Editing a nanobody against a Saccharospirillum acetyltransferase

A glutamate on one strand of the target, reached by three binder side chains at once, distinguishes this site on the [ribosomal protein bS18]-alanine N-acetyltransferase of Saccharospirillum. The binder is a nanobody of 114 residues. All structures and changes in binding described here come from computation, and none is measured at the bench.

Target sequence: MKLLPARVDDFNALVILDAEAGPHPWSVMALQQALKESRVWQIEHDGELAGFLVGESVLDESSLLHLAVARAYQGRGLARQALKHWLVQLHRLGQQRCILEVRPSNVPALAVYQGLGFTQIGQRRRYYADGEDAWVMALTL

Starting binder sequence: QVQLVESGGGLVQAEGSLRLSCLVSGDISNVIQMGWYRQAPGKQREFVARILVSDTIRYADSVRGRFTISKDNSKKTLYLQMGSLQPEDTAVYYCRLVKRELYWGQGTQVTVSS

The two are predicted to dock like this:
Amino acid sequence: MKLLPARVDDFNALVILDAEAGPHPWSVMALQQALKESRVWQIEHDGELAGFLVGESVLDESSLLHLAVARAYQGRGLARQALKHWLVQLHRLGQQRCILEVRPSNVPALAVYQGLGFTQIGQRRRYYADGEDAWVMALTL
Amino acid sequence: QVQLVESGGGLVQAEGSLRLSCLVSGDISNVIQMGWYRQAPGKQREFVARILVSDTIRYADSVRGRFTISKDNSKKTLYLQMGSLQPEDTAVYYCRLVKRELYWGQGTQVTVSS
Repeated sequence: MKLLPARVDDFNALVILDAEAGPHPWSVMALQQALKESRVWQIEHDGELAGFLVGESVLDESSLLHLAVARAYQGRGLARQALKHWLVQLHRLGQQRCILEVRPSNVPALAVYQGLGFTQIGQRRRYYADGEDAWVMALTL
Repeated sequence: QVQLVESGGGLVQAEGSLRLSCLVSGDISNVIQMGWYRQAPGKQREFVARILVSDTIRYADSVRGRFTISKDNSKKTLYLQMGSLQPEDTAVYYCRLVKRELYWGQGTQVTVSS
């Protein structure tokens, strides 16, 4: 598994991947902007594109905004490996904390985040468009 | 449902060239990438090259500069142009396609004689 900066040219591949990865794909416009701003990292497995994550850093705090693994590659631990790799890089760059929002119903994602040491620090009621709450989780880097 | 059929393998002398084709049949909507893998006798299957739907290409180090991957969407065909072939390129070559599921072809034998 390798985590590499995503290329702007790969926008269409990432959109197709995200649409197949789960029920809540990230906004196409937001993904395009994130690519333009170099905030997207692609997950490569054995030479193939297997997923991506979107993150941002403001001062000493970073946020994981989106993480997707292609349906064909799910269940192999790639999300955990990629996020761990990214968090190590954030630590090396001097970031102090990583924050994310997650649906309580997203049990697989919660297991990954908790296994990496994220803990819940808050909740936003009816945060998602379908009315589901978000858990706010953080990890000290 | 997708089926992949490789062709173009055979026996070739060292320093020779060969072009492999992979004909795709079935639903090609939402393909993320296609590629080639190879397996030599007694070895694990290894990555050779892949091309994303965006046309971004990756090669294995062992073939970069000698092999060229390409596709023709109108013919639903993936190609591998192999040049400067060496005996170590002898393998069964497999076409691969990634969309919601993973698909493999049955493979085509390439044998490079010295």

Numbering runs sequentially along each chain and follows no antibody scheme. The glutamate is target E48, met by binder Q33, Y37 and R96. Around it lie the target's acidic D10, E20, E44 and D46, and its hydrophobic A13, L17 and L49. Each design is built on the best sequence so far, called the parent sequence, and is compared with it.

Design 1. V31L lengthens a CDR1 valine that only grazes target I16. There is reason to expect that the edit weakens binding. The leucine makes the same marginal contact, so its extra carbon adds no packing. The contacts do not explain the loss, and the edit is dropped.

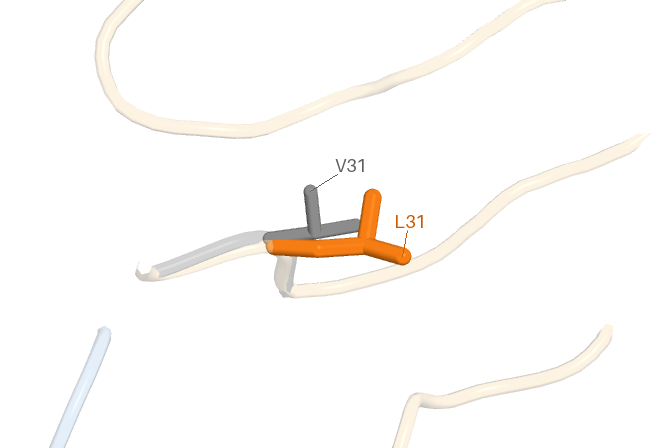
V31L, with no target residue near enough to draw; in all close-ups the old side chain is gray, the new one orange and target residues blue. Each close-up shows one of several predicted models, with close polar atoms joined by dashes; only those that persist from model to model count as bonds in the text.

Design 2. L52W places tryptophan in CDR2, where the leucine rests against target D10 and L49. Predicted affinity falls sharply. The binder can no longer be placed on the target with confidence, so no new contacts can be described. A rigid double ring is probably too large for the space that leucine fills, and L52 stays.

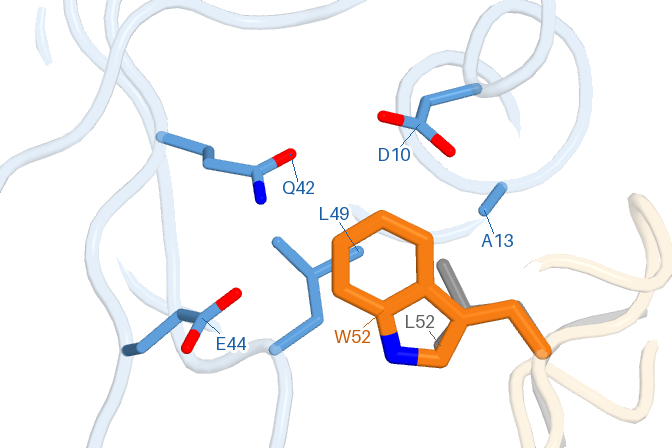
L52W with target D10, A13, Q42, E44 and L49.

Design 3. R100G removes a CDR3 arginine that forms a salt bridge with target E20 but also lies against the like-charged R71. Once it is introduced, the nanobody is predicted to bind more tightly. The glycine backbone hydrogen-bonds to both E20 and R71, and binder R58 is no longer close to the positive target K2. Relief of repulsion and a close backbone approach plausibly outweigh the lost salt bridge. This design becomes the parent sequence.

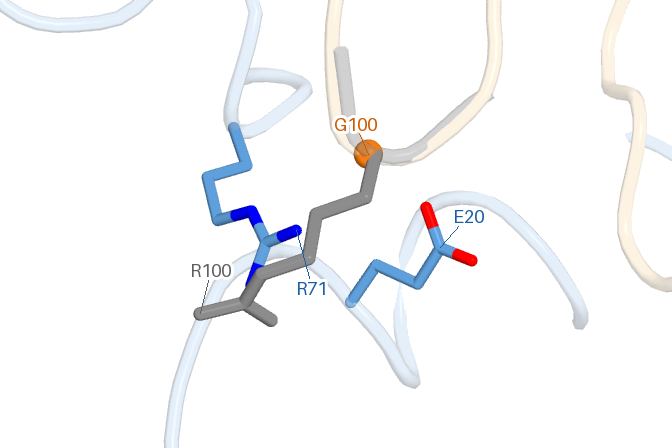
R100G with target E20 and R71.

Design 4. I57P substitutes proline for a CDR2 isoleucine that has no lasting contact with the target. The resulting affinity is predicted to trail that of the parent sequence. Proline makes no steady contact either, but its neighbours shift. Binder L52, V53 and S54 gain contacts with target A13, N12 and the D9 backbone, respectively. R50 loses its salt bridge to target E44 and its packing on E48, and S54 loses its hydrogen bond to target D10. Proline's constrained backbone may distort CDR2, and the edit is discarded.

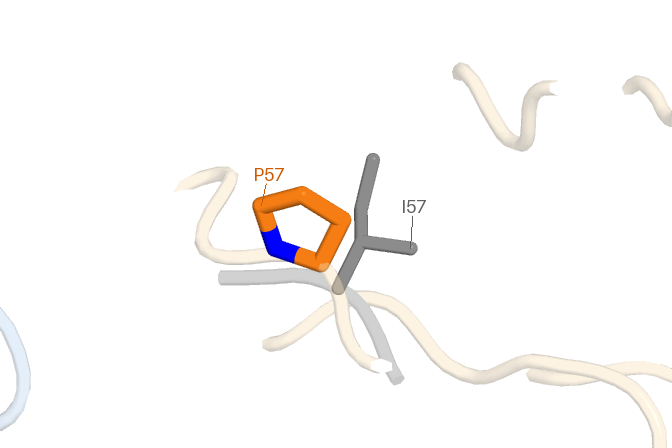
I57P, with no target residue near enough to draw.

Design 5. N30G removes a CDR1 side chain that brushes target I16 and E20. The edit is predicted to be about neutral for affinity. Glycine retains only a faint contact with I16, which suggests that the asparagine contributes little at this edge of the site. The parent sequence is unchanged.

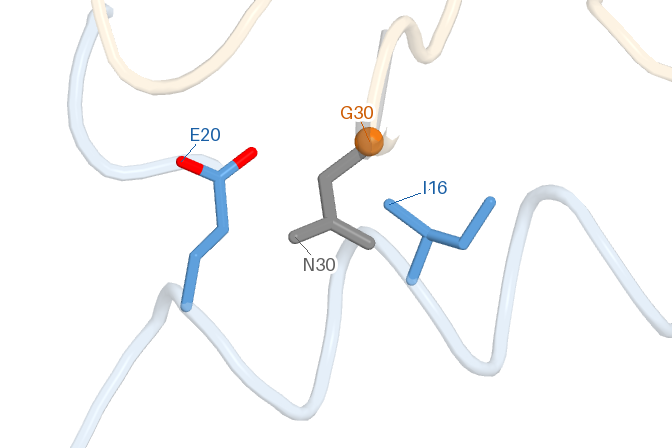
N30G with target I16 and E20.

Design 6. G100W puts tryptophan at the CDR3 position whose backbone hydrogen-bonds to target E20 and R71. Binding is expected to be much weaker. The ring lies against both residues, but the backbone bonds disappear, as does the packing of binder R50 on target E48. Bulk here seems to hold the loop away from its polar partners, so glycine is retained.

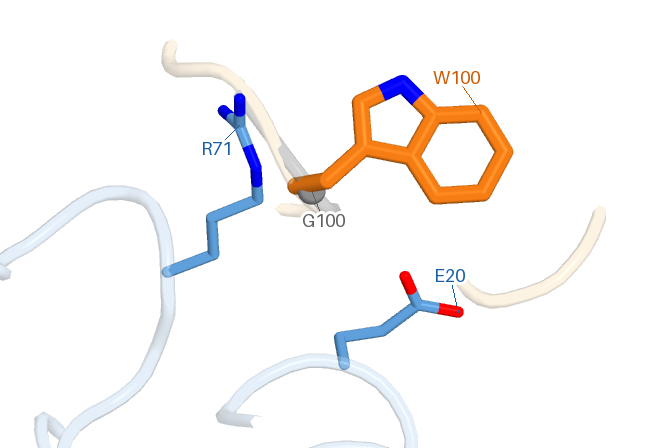
G100W with target E20 and R71.

Design 7. E101T replaces a CDR3 glutamate in glancing contact with target R71 and A72. Computed affinity stays roughly level. Threonine just reaches A72, and binder G100 loses its backbone bond to target E20 without evident cost. The glutamate forms no salt bridge with R71, which may be why its charge is dispensable. The edit is not carried forward.

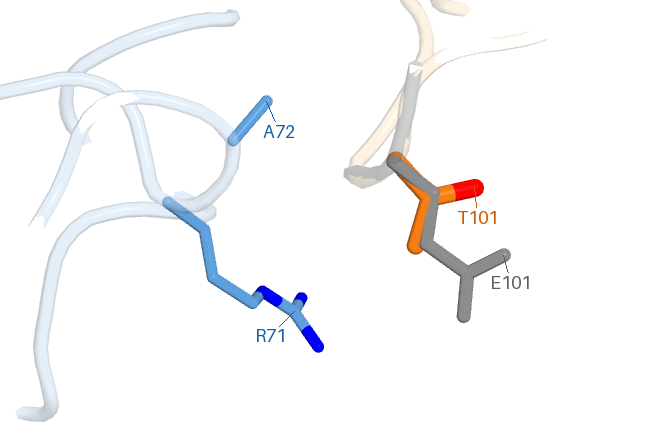
E101T with target R71 and A72.

Design 8. T56D introduces aspartate for a CDR2 threonine that sits against target R7 and D10 and hydrogen-bonds to D10. With this edit the nanobody becomes a far weaker binder in the prediction, and no reliable bound arrangement emerges. The likely cause is that a hydroxyl able to donate a hydrogen bond to D10 gives way to a carboxylate that repels it. The nearby R7 apparently cannot compensate, and T56 stays.

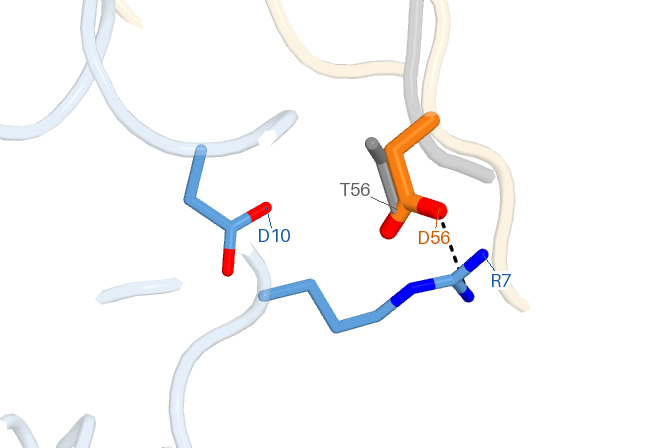
T56D with target R7 and D10.

Design 9. R50N shortens a CDR2 arginine that pairs with target E44, hydrogen-bonds to the G47 backbone and lies along E48. The modelled affinity is below that of the parent sequence. Asparagine only skims G47 and E48, and binder T56 stops packing against target D10. This acidic strand region appears to need the reach and charge of arginine, which is kept.

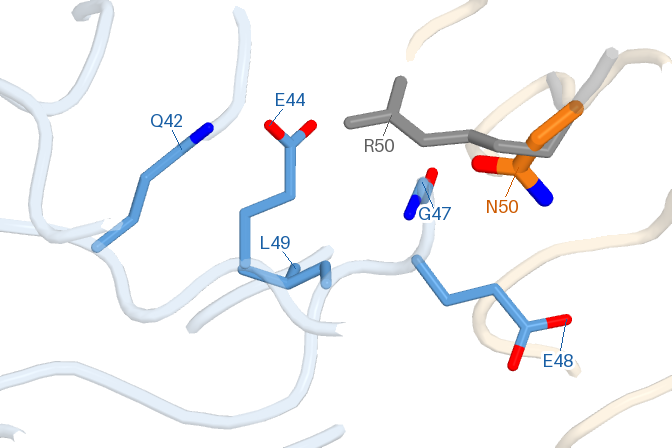
R50N with target Q42, E44, G47, E48 and L49.

Design 10. N30R brings arginine to the CDR1 position where asparagine lightly touches target I16 and E20. The prediction classes the edit as essentially neutral. The arginine does form a salt bridge with E20, but a peripheral ion pair may only repay the cost of shedding water and immobilising a long side chain. The parent sequence stands.

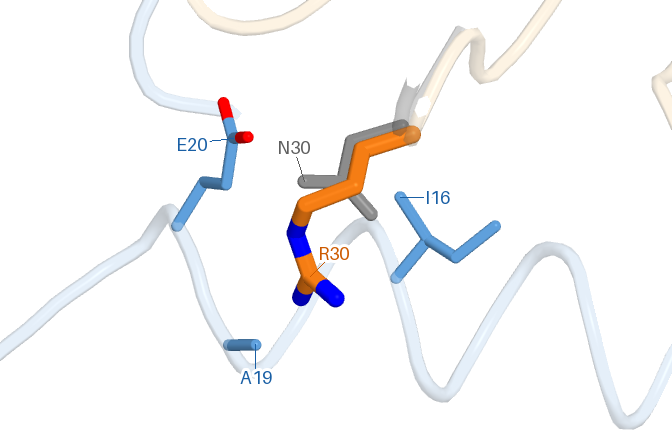
N30R with target I16, A19 and E20.

Design 11. N30G and E101T are made together, replacing the CDR1 asparagine that brushes target I16 and E20 and the CDR3 glutamate that brushes R71 and A72. The pair is expected to make binding neither appreciably stronger nor weaker. G30 grazes I16, and T101 grazes R71 and A72. As with each edit alone, little seems to depend on these side chains, and the pair is set aside.

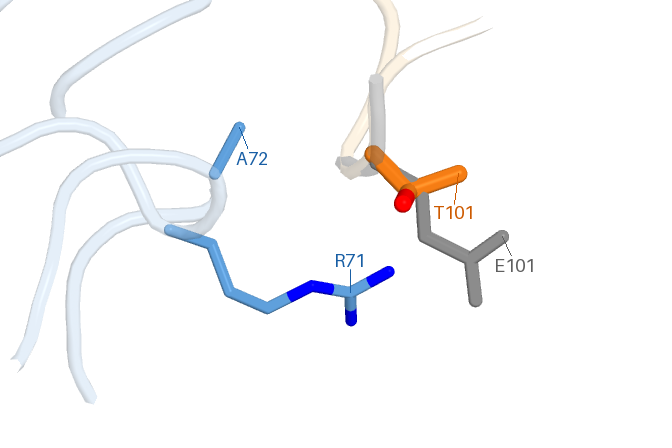
E101T with target R71 and A72.

Design 12. V98R enlarges a CDR3 valine that sits just within reach of target E48, A72 and Y73. Predicted affinity drops steeply. The arginine hydrogen-bonds to the backbone of target L49 but forms no salt bridge. Meanwhile binder Q33, R50 and L52 lose their packing on target L49, E48 and D10, respectively. The long side chain probably wedges the centre of the interface apart, so valine remains.

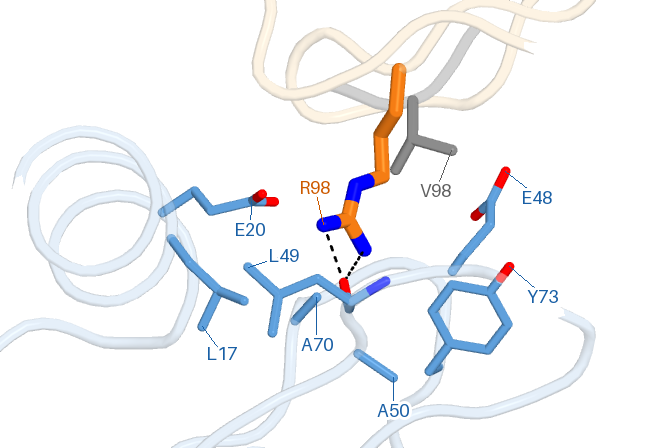
V98R with target L17, E20, E48, L49, A70 and Y73.

Design 13. L52Y exchanges the CDR2 leucine that contacts target D10 and L49 for tyrosine. Once it is in place, the nanobody is modelled as a much weaker binder. As with tryptophan, the bound position is too uncertain to give contacts. Both results suggest a space that suits a branched aliphatic side chain and cannot take a large aromatic ring. Leucine is again retained.

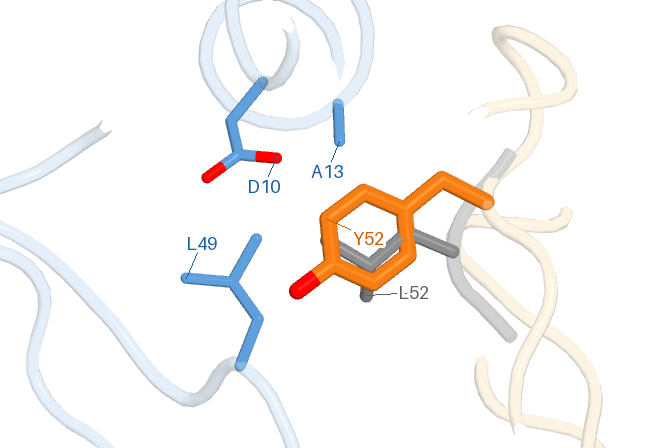
L52Y with target D10, A13 and L49.

Design 14. G100Y sets tyrosine in place of the CDR3 glycine whose backbone bonds to target E20 and R71. The affinity it confers is predicted to fall short of that of the parent sequence, though by less than with tryptophan. The ring again rests on E20 and R71 while the backbone bonds are lost. Arginine, tryptophan and tyrosine all rank below glycine, consistent with a need for close backbone approach. G100 stays.

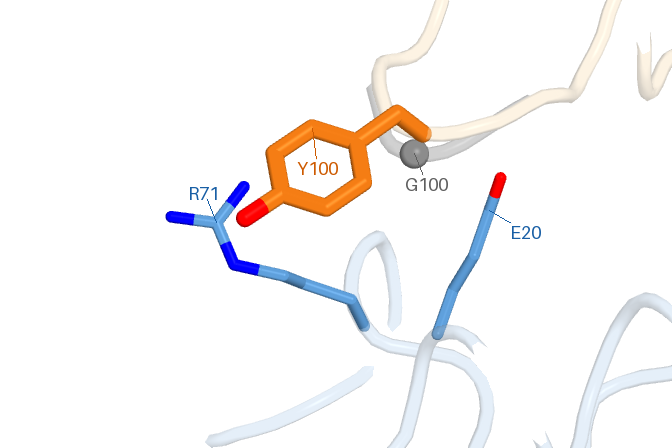
G100Y with target E20 and R71.

Design 15. N30G is combined with L102A, which trims a CDR3 leucine lying against target A72 and Y73; the asparagine at 30 only brushes I16 and E20. The pair is predicted to enhance affinity. G30 keeps those faint contacts, and A102 just touches A72. N30G alone is neutral on the same parent sequence, which points to L102A, although that edit is never tried without G30. The contacts do not explain the gain; a smaller side chain may let CDR3 settle more easily. Both edits enter the parent sequence.

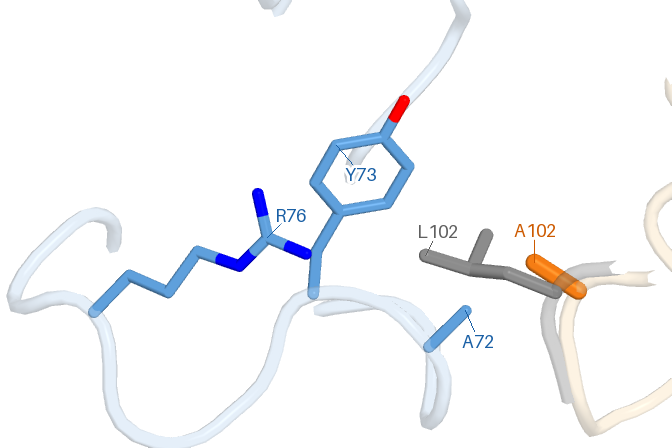
L102A with target A72, Y73 and R76.

Design 16. R96Y replaces the CDR3 arginine that lies against target E48 and forms a salt bridge with it. There is reason to expect binding of about the same strength. Tyrosine packs against E48 and hydrogen-bonds to it. Binder Q33 and V98 gain contacts with target Y73, and binder F47 with E48, while Y37 loses its bond to the target D46 backbone and R50 its packing on E48. These changes seem to balance, and the parent sequence keeps arginine.

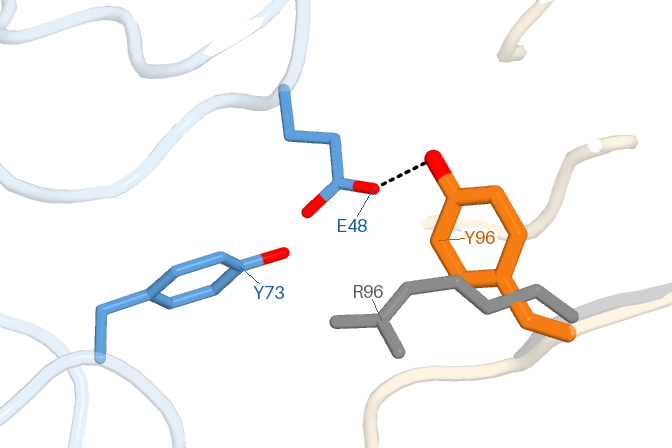
R96Y with target E48 and Y73.

Design 17. Q33M and G100A are introduced together. The CDR1 glutamine lies against target E48 and L49 and hydrogen-bonds to the L49 backbone, while the glycine backbone now bonds to target E20 and the A72 backbone. Computed affinity is far lower. Methionine preserves the packing but lacks the hydrogen bond, and alanine touches E20 without either backbone bond. Binder V53 gains contact with target I16, and R50 loses its packing on E48. The missing hydrogen bonds are a plausible cause, but the loss cannot be assigned to either edit, and neither is kept.

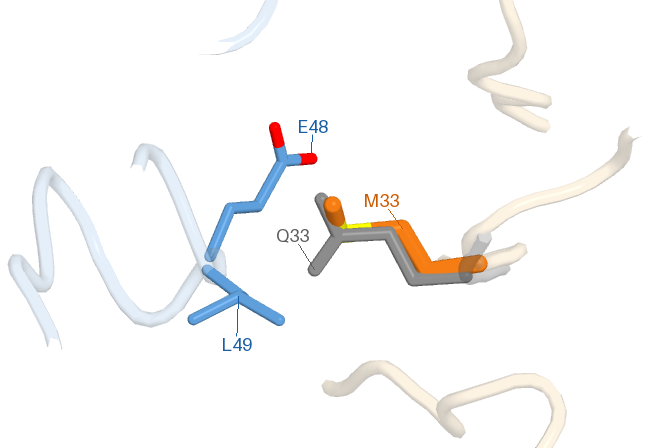
Q33M with target E48 and L49.

The best sequence overall is design 15, which carries N30G, R100G and L102A. It is predicted to bind far better than the starting nanobody, with a confidently modelled interface.

Final binder sequence: QVQLVESGGGLVQAEGSLRLSCLVSGDISGVIQMGWYRQAPGKQREFVARILVSDTIRYADSVRGRFTISKDNSKKTLYLQMGSLQPEDTAVYYCRLVKGEAYWGQGTQVTVSS

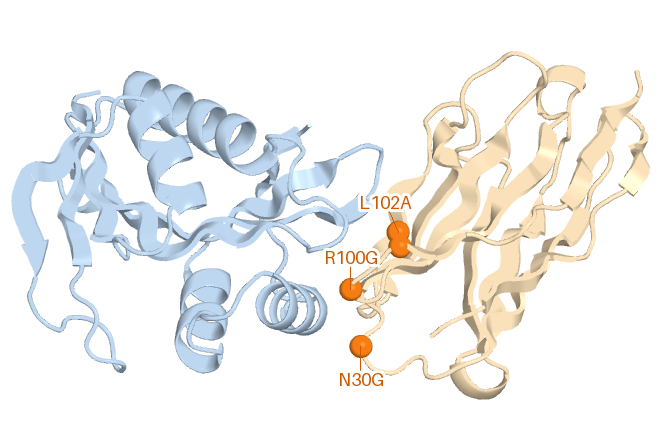
The whole final complex, with the target pale blue, the binder pale orange and the side chains that differ from the start as orange spheres.

The predictions favor a binder that meets this acidic surface with hydrogen-bond donors and well-placed positive charge. Binder R50 and R58 pair with target E44, and shortening R50 is costly. Binder Q33, Y37 and R96 surround target E48, with either arginine or tyrosine serving at 96. The hydroxyls of binder S54 and T56 bond to target D10. Binder I32, F47, L52 and V53 supply packing against target I16 and L17, D46 and G47, L49, and A13, respectively.

In CDR3 the predictions favor small residues: glycine at 100, whose backbone can approach target E20 and A72, and probably alanine at 102. Positions 30 and 101 tolerate the substitutions tried, and an added salt bridge at 30 brings no predicted gain. They disfavor large aromatic rings at 52 and 100, arginine at 98 and 100, a negative charge at 56, proline at 57 and leucine at 31.